User: A phenylalanine sits on a helix of acylphosphatase from Deferribacter, with an isoleucine and several acidic residues nearby. How does this nanobody meet that surface?

Target: MYKRLHAVVFGKVQGVGYRAFIYDKALSLGLKGFVKNLPDGTVEIEAEGDEIYLFQLLDKAKKGTPLTNVTNVDFKIYDDLKGYTTFKIAY

Starting nanobody: QVQLQESGGGLVQAGGSLRLSCAASGTTIRYYHSGWYRQAPGKEREFVATILNTGSTFYADSVKGRFTISRDNAKNTVYLQMNSLKPEDTAVYYCAVAGKVRDRPGPSIRYWGQGTQVTVSS

Predicted starting complex, target first:
């Protein structure tokens, strides 16, 4: 059903095009939310949509690109929605 | 047409293990996402584990390291191996399989089993 995903991605994920990769995948999946670098070197993802597509985004997030090295993804699925209307790279 | 039959539930002491099975008919599970959910009395159904058509797995934090989801495509069956069981794992466990995924984003169809009771005594 329609859910909210919150995830934090660990590894070599900043300064390597990772947010743009997540942005492109989230758009193709019709998901709304944001992707953002955090000060501790991790990447935060928040996405709202059908739970099936949220797990597809998580799968892409875990695999990354050849320029990245994802070591861990912590995530939670929530029933409460924040009501995002777009998907953005946040700063 | 799509039927999911869970089995393997029961009563077990804390620290014990159980293996749940979900046999599917009317669909070929290797092409779809499969998962396990659970519902304790008075609580909403919660995510436990999923295995994607790609073979990737994801787990709720509360079960990570203790539970393992797997799939046998030849038997069209999804499994949940539950180790180091705790009383808080007591719930009805439901198997779920995503239905056909359309070419564009939209609501998905999900099929549910009838559930199997898991009770963990202290």
């Amino acid at each position: 059903m329609y859910k909210r995903l919150h995830a934090v991605v660990f590894g070599k994920v900043q300064g390597v095009g990772y947010r743009a990769f997540i942005y492109d995948k989230a758009l193709s999946l019709g998901l709304k939310g944001f992707v953002k670098n955090l000060p501790d070197g991790t990447v935060e993802i928040e996405a709202e949509g059908d739970e099936i597509y949220l797990f597809q985004l998580l799968d892409k997030a875990k695999k990354g690109t050849p320029l990245t090295n994802v070591t861990n993804v912590d995530f939670k699925i929530y029933d409460d929605l924040k009501g995002y209307t777009t998907f953005k790279i946040a700063y | 047409q799509v039927q999911l039959q869970e089995s393997g539930g029961g009563l077990v002491q804390a620290g014990g293990s159980l293996r749940l099975s979900c046999a599917a008919s009317g669909t070929t599970i290797r092409y779809y996402h499969s998962g396990w959910y659970r519902q304790a009395p008075g609580k909403e159904r919660e995510f436990v584990a999923t295995i994607l058509n790609t073979g990737s797995t994801f787990y709720a934090d509360s079960v990570k390291g203790r539970f393992t989801i797997s799939r046998d495509n030849a038997k069209n069956t999804v499994y949940l191996q539950m180790n180091s069981l705790k009383p808080e794992d007591t719930a009805v466990y439901y198997c779920a399989v995503a239905g056909k995924v359309r070419d564009r984003p939209g609501p998905s169809i999900r099929y549910w089993g009838q559930g199997t009771q898991v009770t963990v005594s202290s």

Reply: That residue, target F55, is covered by the binder's framework F47 and by T50, L52 and F58 of the CDR2 loop. CDR3 lies near target D50, I52 and Y53. Numbering runs sequentially along each chain, without an antibody scheme. All structures and outcomes here are computed, with no experiment behind them. Each trial changes the baseline, meaning the best binder so far.

User: What does F58E do?

Reply: It scores far below the baseline. The binder's F58 ring rests against target F55, L58, D59, K62 and F75, whereas the glutamate variant has no reliable placement. Losing that hydrophobic cover and putting a negative charge beside target D59 probably both hurt.

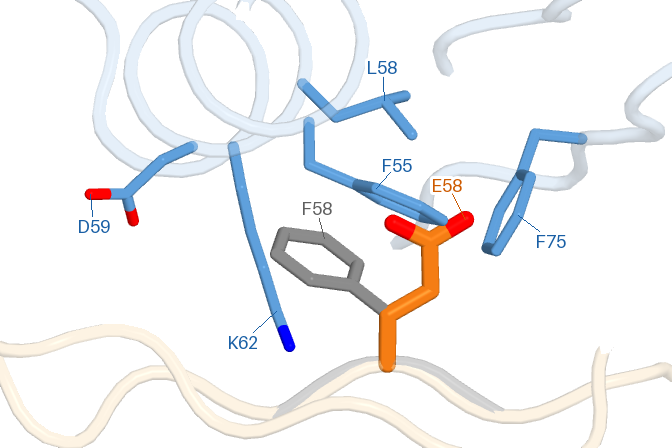
F58E beside target F55, L58, D59, K62 and F75, with the old side chain gray, the new one orange and target residues blue. The close-ups each come from a single predicted structure, whose polar contacts are dashed; a bond that most other predictions lack is treated as absent in the text.

User: What about T54I, S56I and R104K together?

Reply: Predicted binding is much weaker, with no dependable pose. Binder T54 and S56 both hydrogen-bond to target D59, while R104 in CDR3 only grazes target Y53. Isoleucine has no hydroxyl to offer a carboxylate, a plausible cause, though the three changes are not separated.

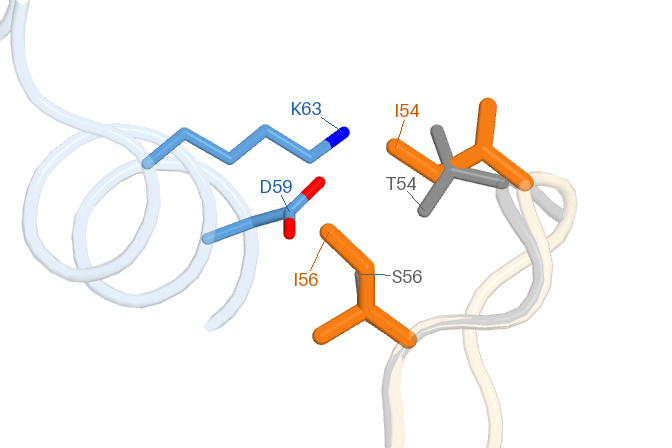
T54I and S56I near target D59 and K63.

User: And K100S, in CDR3?

Reply: This scores above the baseline and is carried forward. The lysine has no lasting contact, but serine lies against target Y53 and hydrogen-bonds to it. The shorter side chain seems to fit better there, even though binder V101 loses its packing with that tyrosine and binder S108 loses a backbone hydrogen bond to target D50.

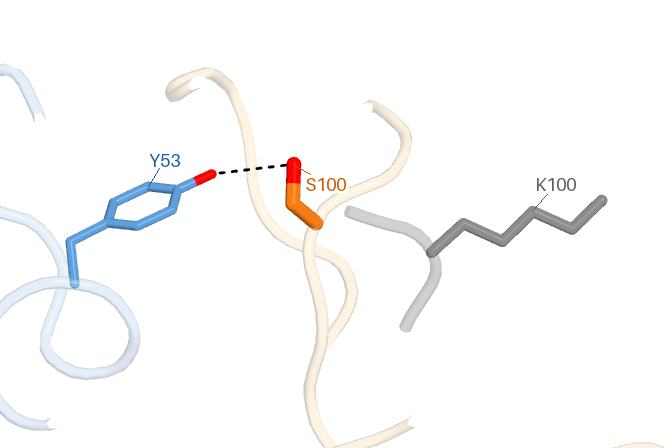
K100S next to target Y53.

User: How does T54N fare?

Reply: It scores about level with the baseline, so threonine stays. Asparagine's amide hydrogen-bonds to target D59 as the hydroxyl does, suggesting that either donor serves.

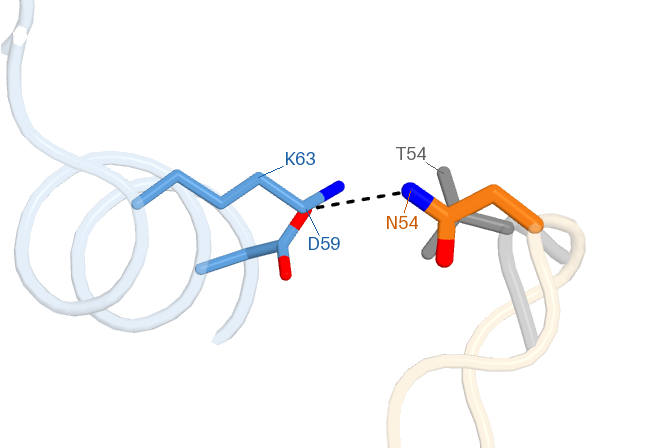
T54N with target D59 and K63.

User: What happens with S56W, G106M and I109F?

Reply: The design is far less likely to bind, by the model, and finds no settled position. In the baseline, binder S56 bonds to target D59, G106 makes a backbone hydrogen bond to target Y53, and I109 brushes target I52. Three bulkier side chains may crowd these spots, but none can be blamed alone.

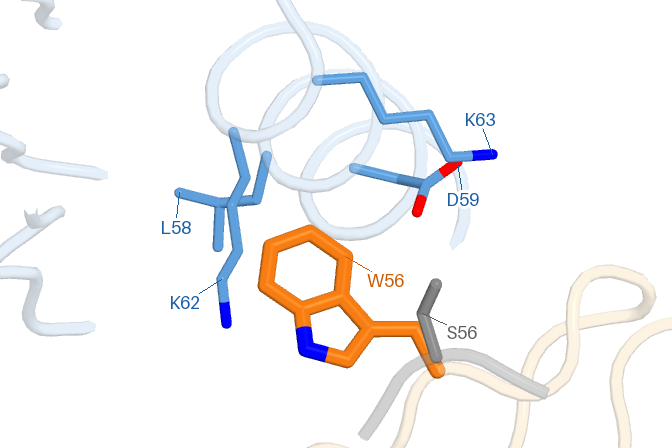
S56W among target L58, D59, K62 and K63.

User: And T54Y, F58N and G106W?

Reply: The modelled interaction gets much weaker, leaving no trustworthy pose. The binder gives up the F58 ring over target F55, and large aromatics replace small residues that hydrogen-bond to target D59 and Y53. Any of these could contribute.

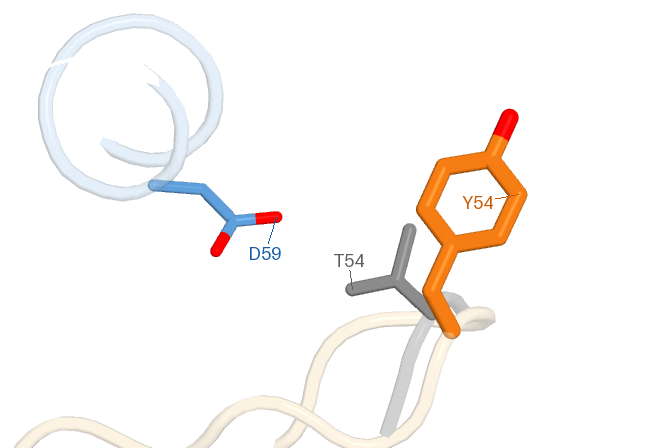
T54Y beside target D59.

User: What comes of P107V, S108A and R110W, all in CDR3?

Reply: The variant is predicted to bind more tightly, and all three changes enter the baseline. Binder V107 makes a backbone hydrogen bond to target Y53, where proline has no stable contact. A108 rests on target D50, giving up serine's hydrogen bond there and its contact with target I52. W110 trades arginine's salt bridges with target D50 and E51 for packing against both and target M1, plus a hydrogen bond to D50.

Elsewhere, binder H33 gains packing against target Q56, while binder P105 leaves target L29 and binder G106 loses its bond to target Y53. The broad indole may suit this edge, but this trial cannot divide the credit.

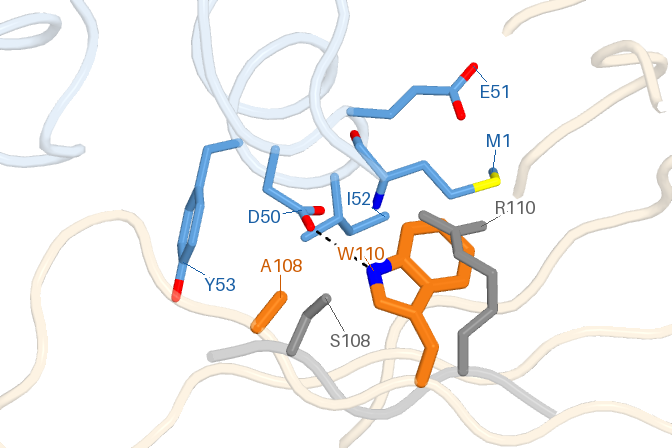
R110W and S108A with target M1, D50, E51, I52 and Y53.

User: How about T54H, S100L and V107F?

Reply: That set scores far below the baseline and cannot be placed with confidence. Binder T54 bonds to target D59, and S100 and V107 both meet target Y53. Each replacement is larger, so crowding is a reasonable guess.

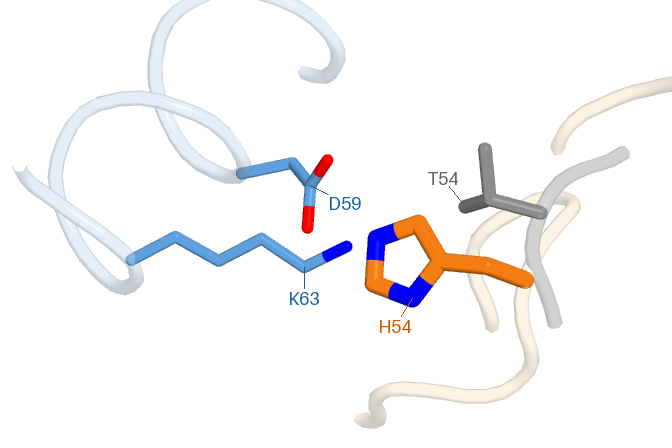
T54H near target D59 and K63.

User: What do Y59F and A108L give?

Reply: The pair is predicted to bind more weakly. Binder position 59 only skims target F75 with either ring. L108 reaches beyond target D50 to I52 and Y53, but binder V107 loses its backbone bond to that tyrosine. Leucine may push the loop aside, so wider contact need not mean a better fit.

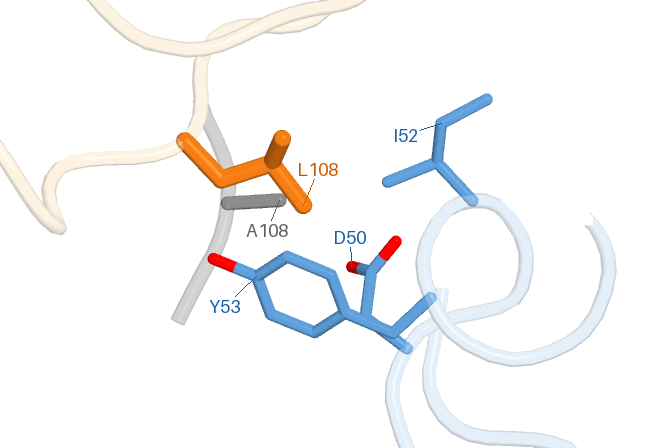
A108L against target D50, I52 and Y53.

User: And L52N with W110G?

Reply: By the model, binding becomes much less likely, and no clear pose emerges. Binder L52 lies on target F55 and D59, and W110 covers target M1, D50 and E51. A polar amide and a residue without a side chain presumably strip packing from two areas at once.

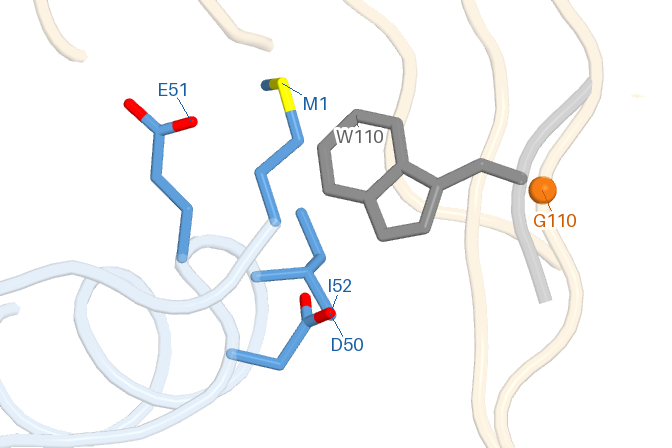
W110G with target M1, D50, E51 and I52.

User: What about S56T with W110R?

Reply: The modelled interaction gets weaker. Binder T56 keeps the hydrogen bond to target D59 and adds some packing. R110 touches target M1 and forms a salt bridge with D50, but lacks tryptophan's packing against target D50 and E51. This hints that coverage matters more than charge pairing here, although threonine may share the blame.

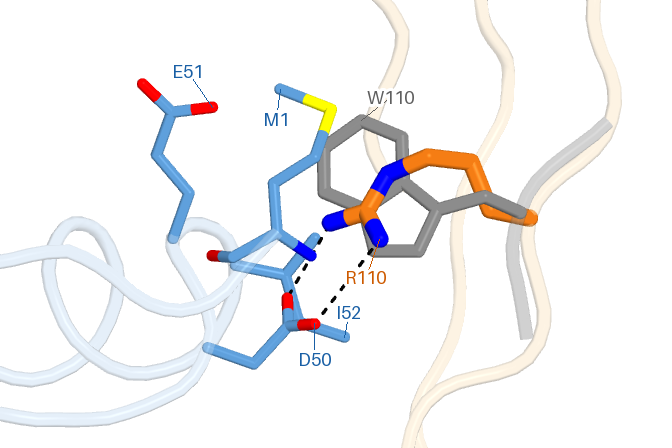
W110R beside target M1, D50, E51 and I52.

User: How do L52P, T54L and V107D turn out?

Reply: They score far below the baseline, without a credible pose. Proline may distort CDR2 where L52 covers target F55, and a leucine side chain cannot replace T54's bond to target D59. Aspartate at binder 107, by target Y53, also brings negative charge toward an acidic region. Their separate effects are unknown.

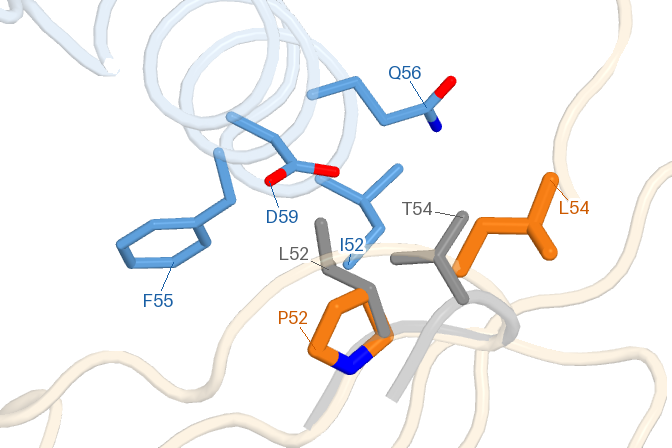
L52P and T54L near target I52, F55, Q56 and D59.

User: What is the effect of S56G and F58Y?

Reply: The design is expected to bind far more weakly. Binder Y58 keeps phenylalanine's neighbours and adds hydrogen bonds to target D59, including its backbone, while G56 loses serine's bond and hardly reaches that aspartate. The missing hydroxyl, a looser loop or the cost of burying tyrosine's polar tip could matter, but the contacts do not readily explain so large a drop.

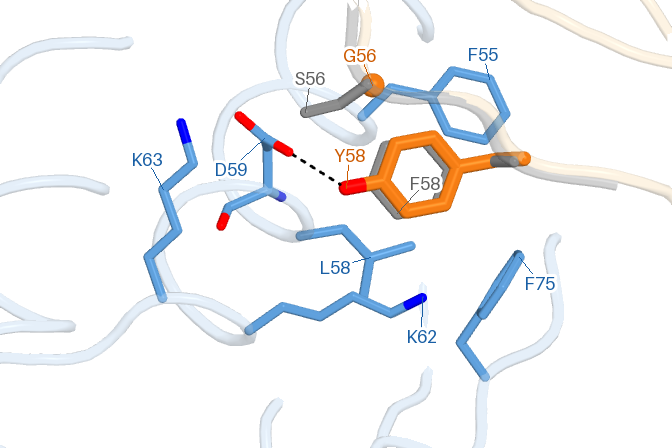
F58Y and S56G among target F55, L58, D59, K62, K63 and F75.

User: And Y31F, in CDR1?

Reply: Predicted binding is essentially unchanged, and the baseline keeps tyrosine. Neither ring makes a persistent contact with the target, which probably explains why the hydroxyl matters so little.

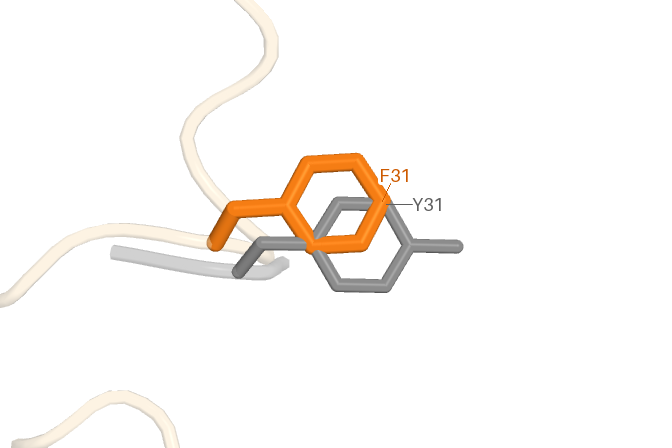
Y31F, with no target residue close enough to draw.

User: What about S56I, Y59M and S100K?

Reply: The modelled interaction becomes far weaker. Binder I56 cannot keep serine's hydrogen bond to target D59, and the neighbouring T54 loses its bond too. M59 grazes target F75 much as tyrosine does, while K100 stays against target Y53 and adds a bond to target Q56. Losing both bonds to the aspartate is the likeliest cause, though it is not isolated.

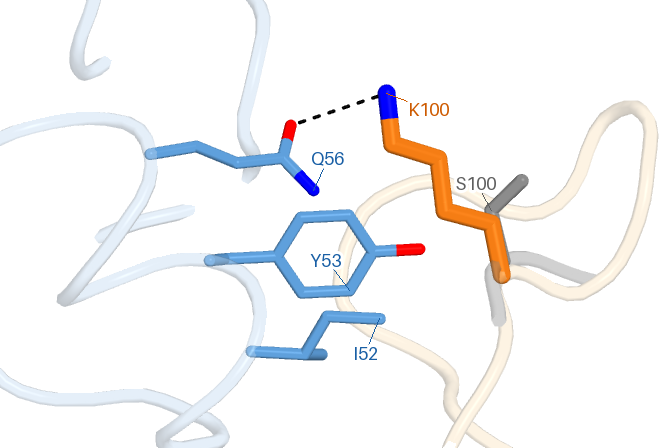
S100K with target I52, Y53 and Q56.

User: How does the binder respond to H33S, S56H and V101F?

Reply: It is much less likely to bind, by the model, and its placement becomes uncertain. H33 in CDR1 sits against target I52 and Q56 and hydrogen-bonds to the latter, a reach serine probably lacks. Larger rings also replace binder S56, bonded to target D59, and V101, at the fringe of target Y53, so the cause may be shared.

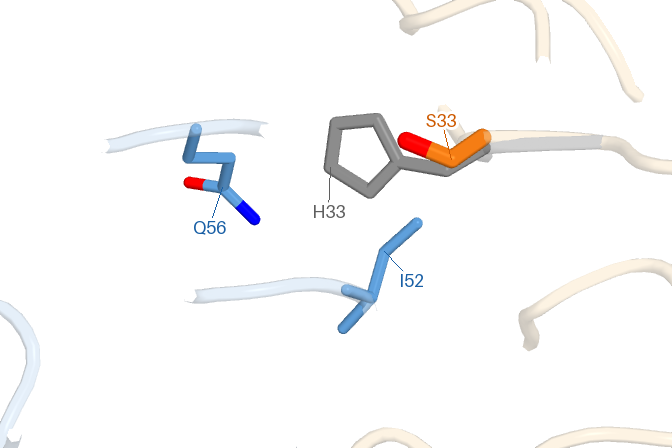
H33S near target I52 and Q56.

User: What do T54N and G99R do together?

Reply: They score above the baseline, and both are kept. Binder N54 preserves the hydrogen bond to target D59. R99 in CDR3 just brushes target I52, where glycine has no regular contact. T54N alone is neutral on an earlier baseline, which points toward arginine or the combination. Positive charge may suit this acidic surface, but the contacts show no clear reason for the gain.

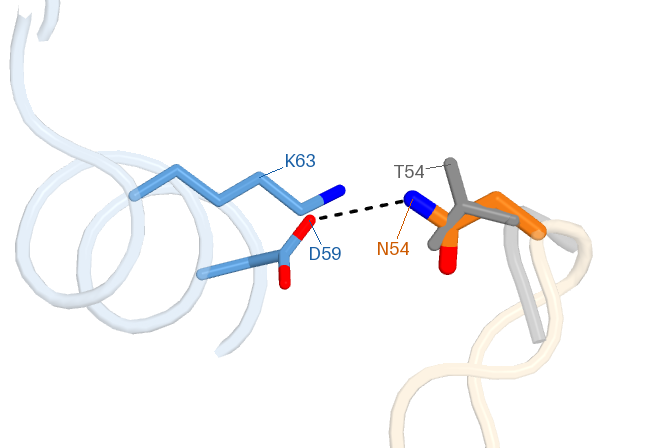
T54N beside target D59 and K63.

User: And F58S?

Reply: It is predicted to bind much more weakly. Serine touches target F55 and Q56 and hydrogen-bonds to the F55 backbone, but loses the ring's contacts with target L58, D59, K62 and F75. The whole binder shifts: its H33 moves from target Q56 to Y53, its T50 meets target I52, and its Y37 leaves target M1. The phenyl ring appears to hold the pose in place.

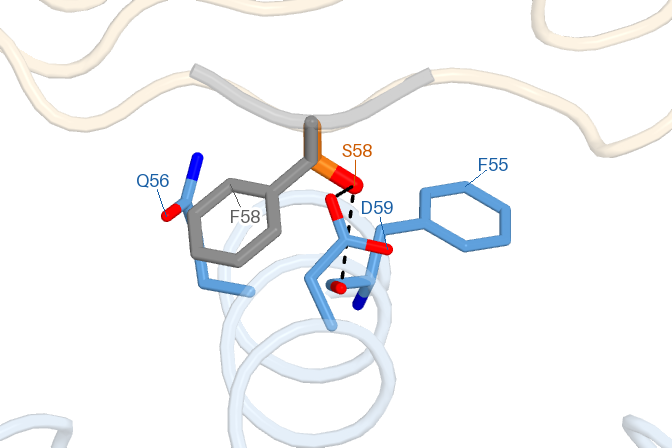
F58S with target F55, Q56 and D59.

User: Which design is best overall, and what does this target want?

Reply: The best carries T54N, G99R, K100S, P107V, S108A and R110W. It scores far above the start, and its interface is predicted with confidence.

Final nanobody: QVQLQESGGGLVQAGGSLRLSCAASGTTIRYYHSGWYRQAPGKEREFVATILNNGSTFYADSVKGRFTISRDNAKNTVYLQMNSLKPEDTAVYYCAVARSVRDRPGVAIWYWGQGTQVTVSS

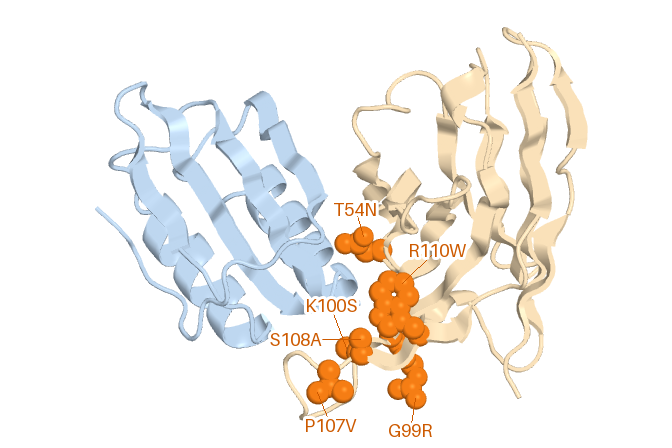
The whole final complex, with the target pale blue, the binder pale orange and side chains that differ from the start as orange spheres.

The predictions favor hydrophobic cover over target F55, supplied by binder F58 alongside F47, T50 and L52. Phenylalanine at 58 has the firmest support, since replacing it alone with glutamate or serine costs heavily. Beside it, target D59 appears to want compact hydrogen-bond donors: threonine or asparagine at binder 54, and serine at 56. Binder H33 and Y37 add hydrogen bonds to target Q56 and E51, respectively.

In CDR3, the predictions favor a small serine at 100 against target Y53. They also favor, as a group, V107 bonding through the backbone to that tyrosine, a small A108 on target D50, and a broad W110 across target D50 and E51. Binder R99 may help, for uncertain reasons.

They argue against losing the phenyl ring at binder 58, putting bulky or purely hydrophobic side chains at 54 and 56, and crowding the loop around target Y53, though the last two warnings rest on combined changes. An extra hydrogen bond or salt bridge does not by itself ensure tighter predicted binding.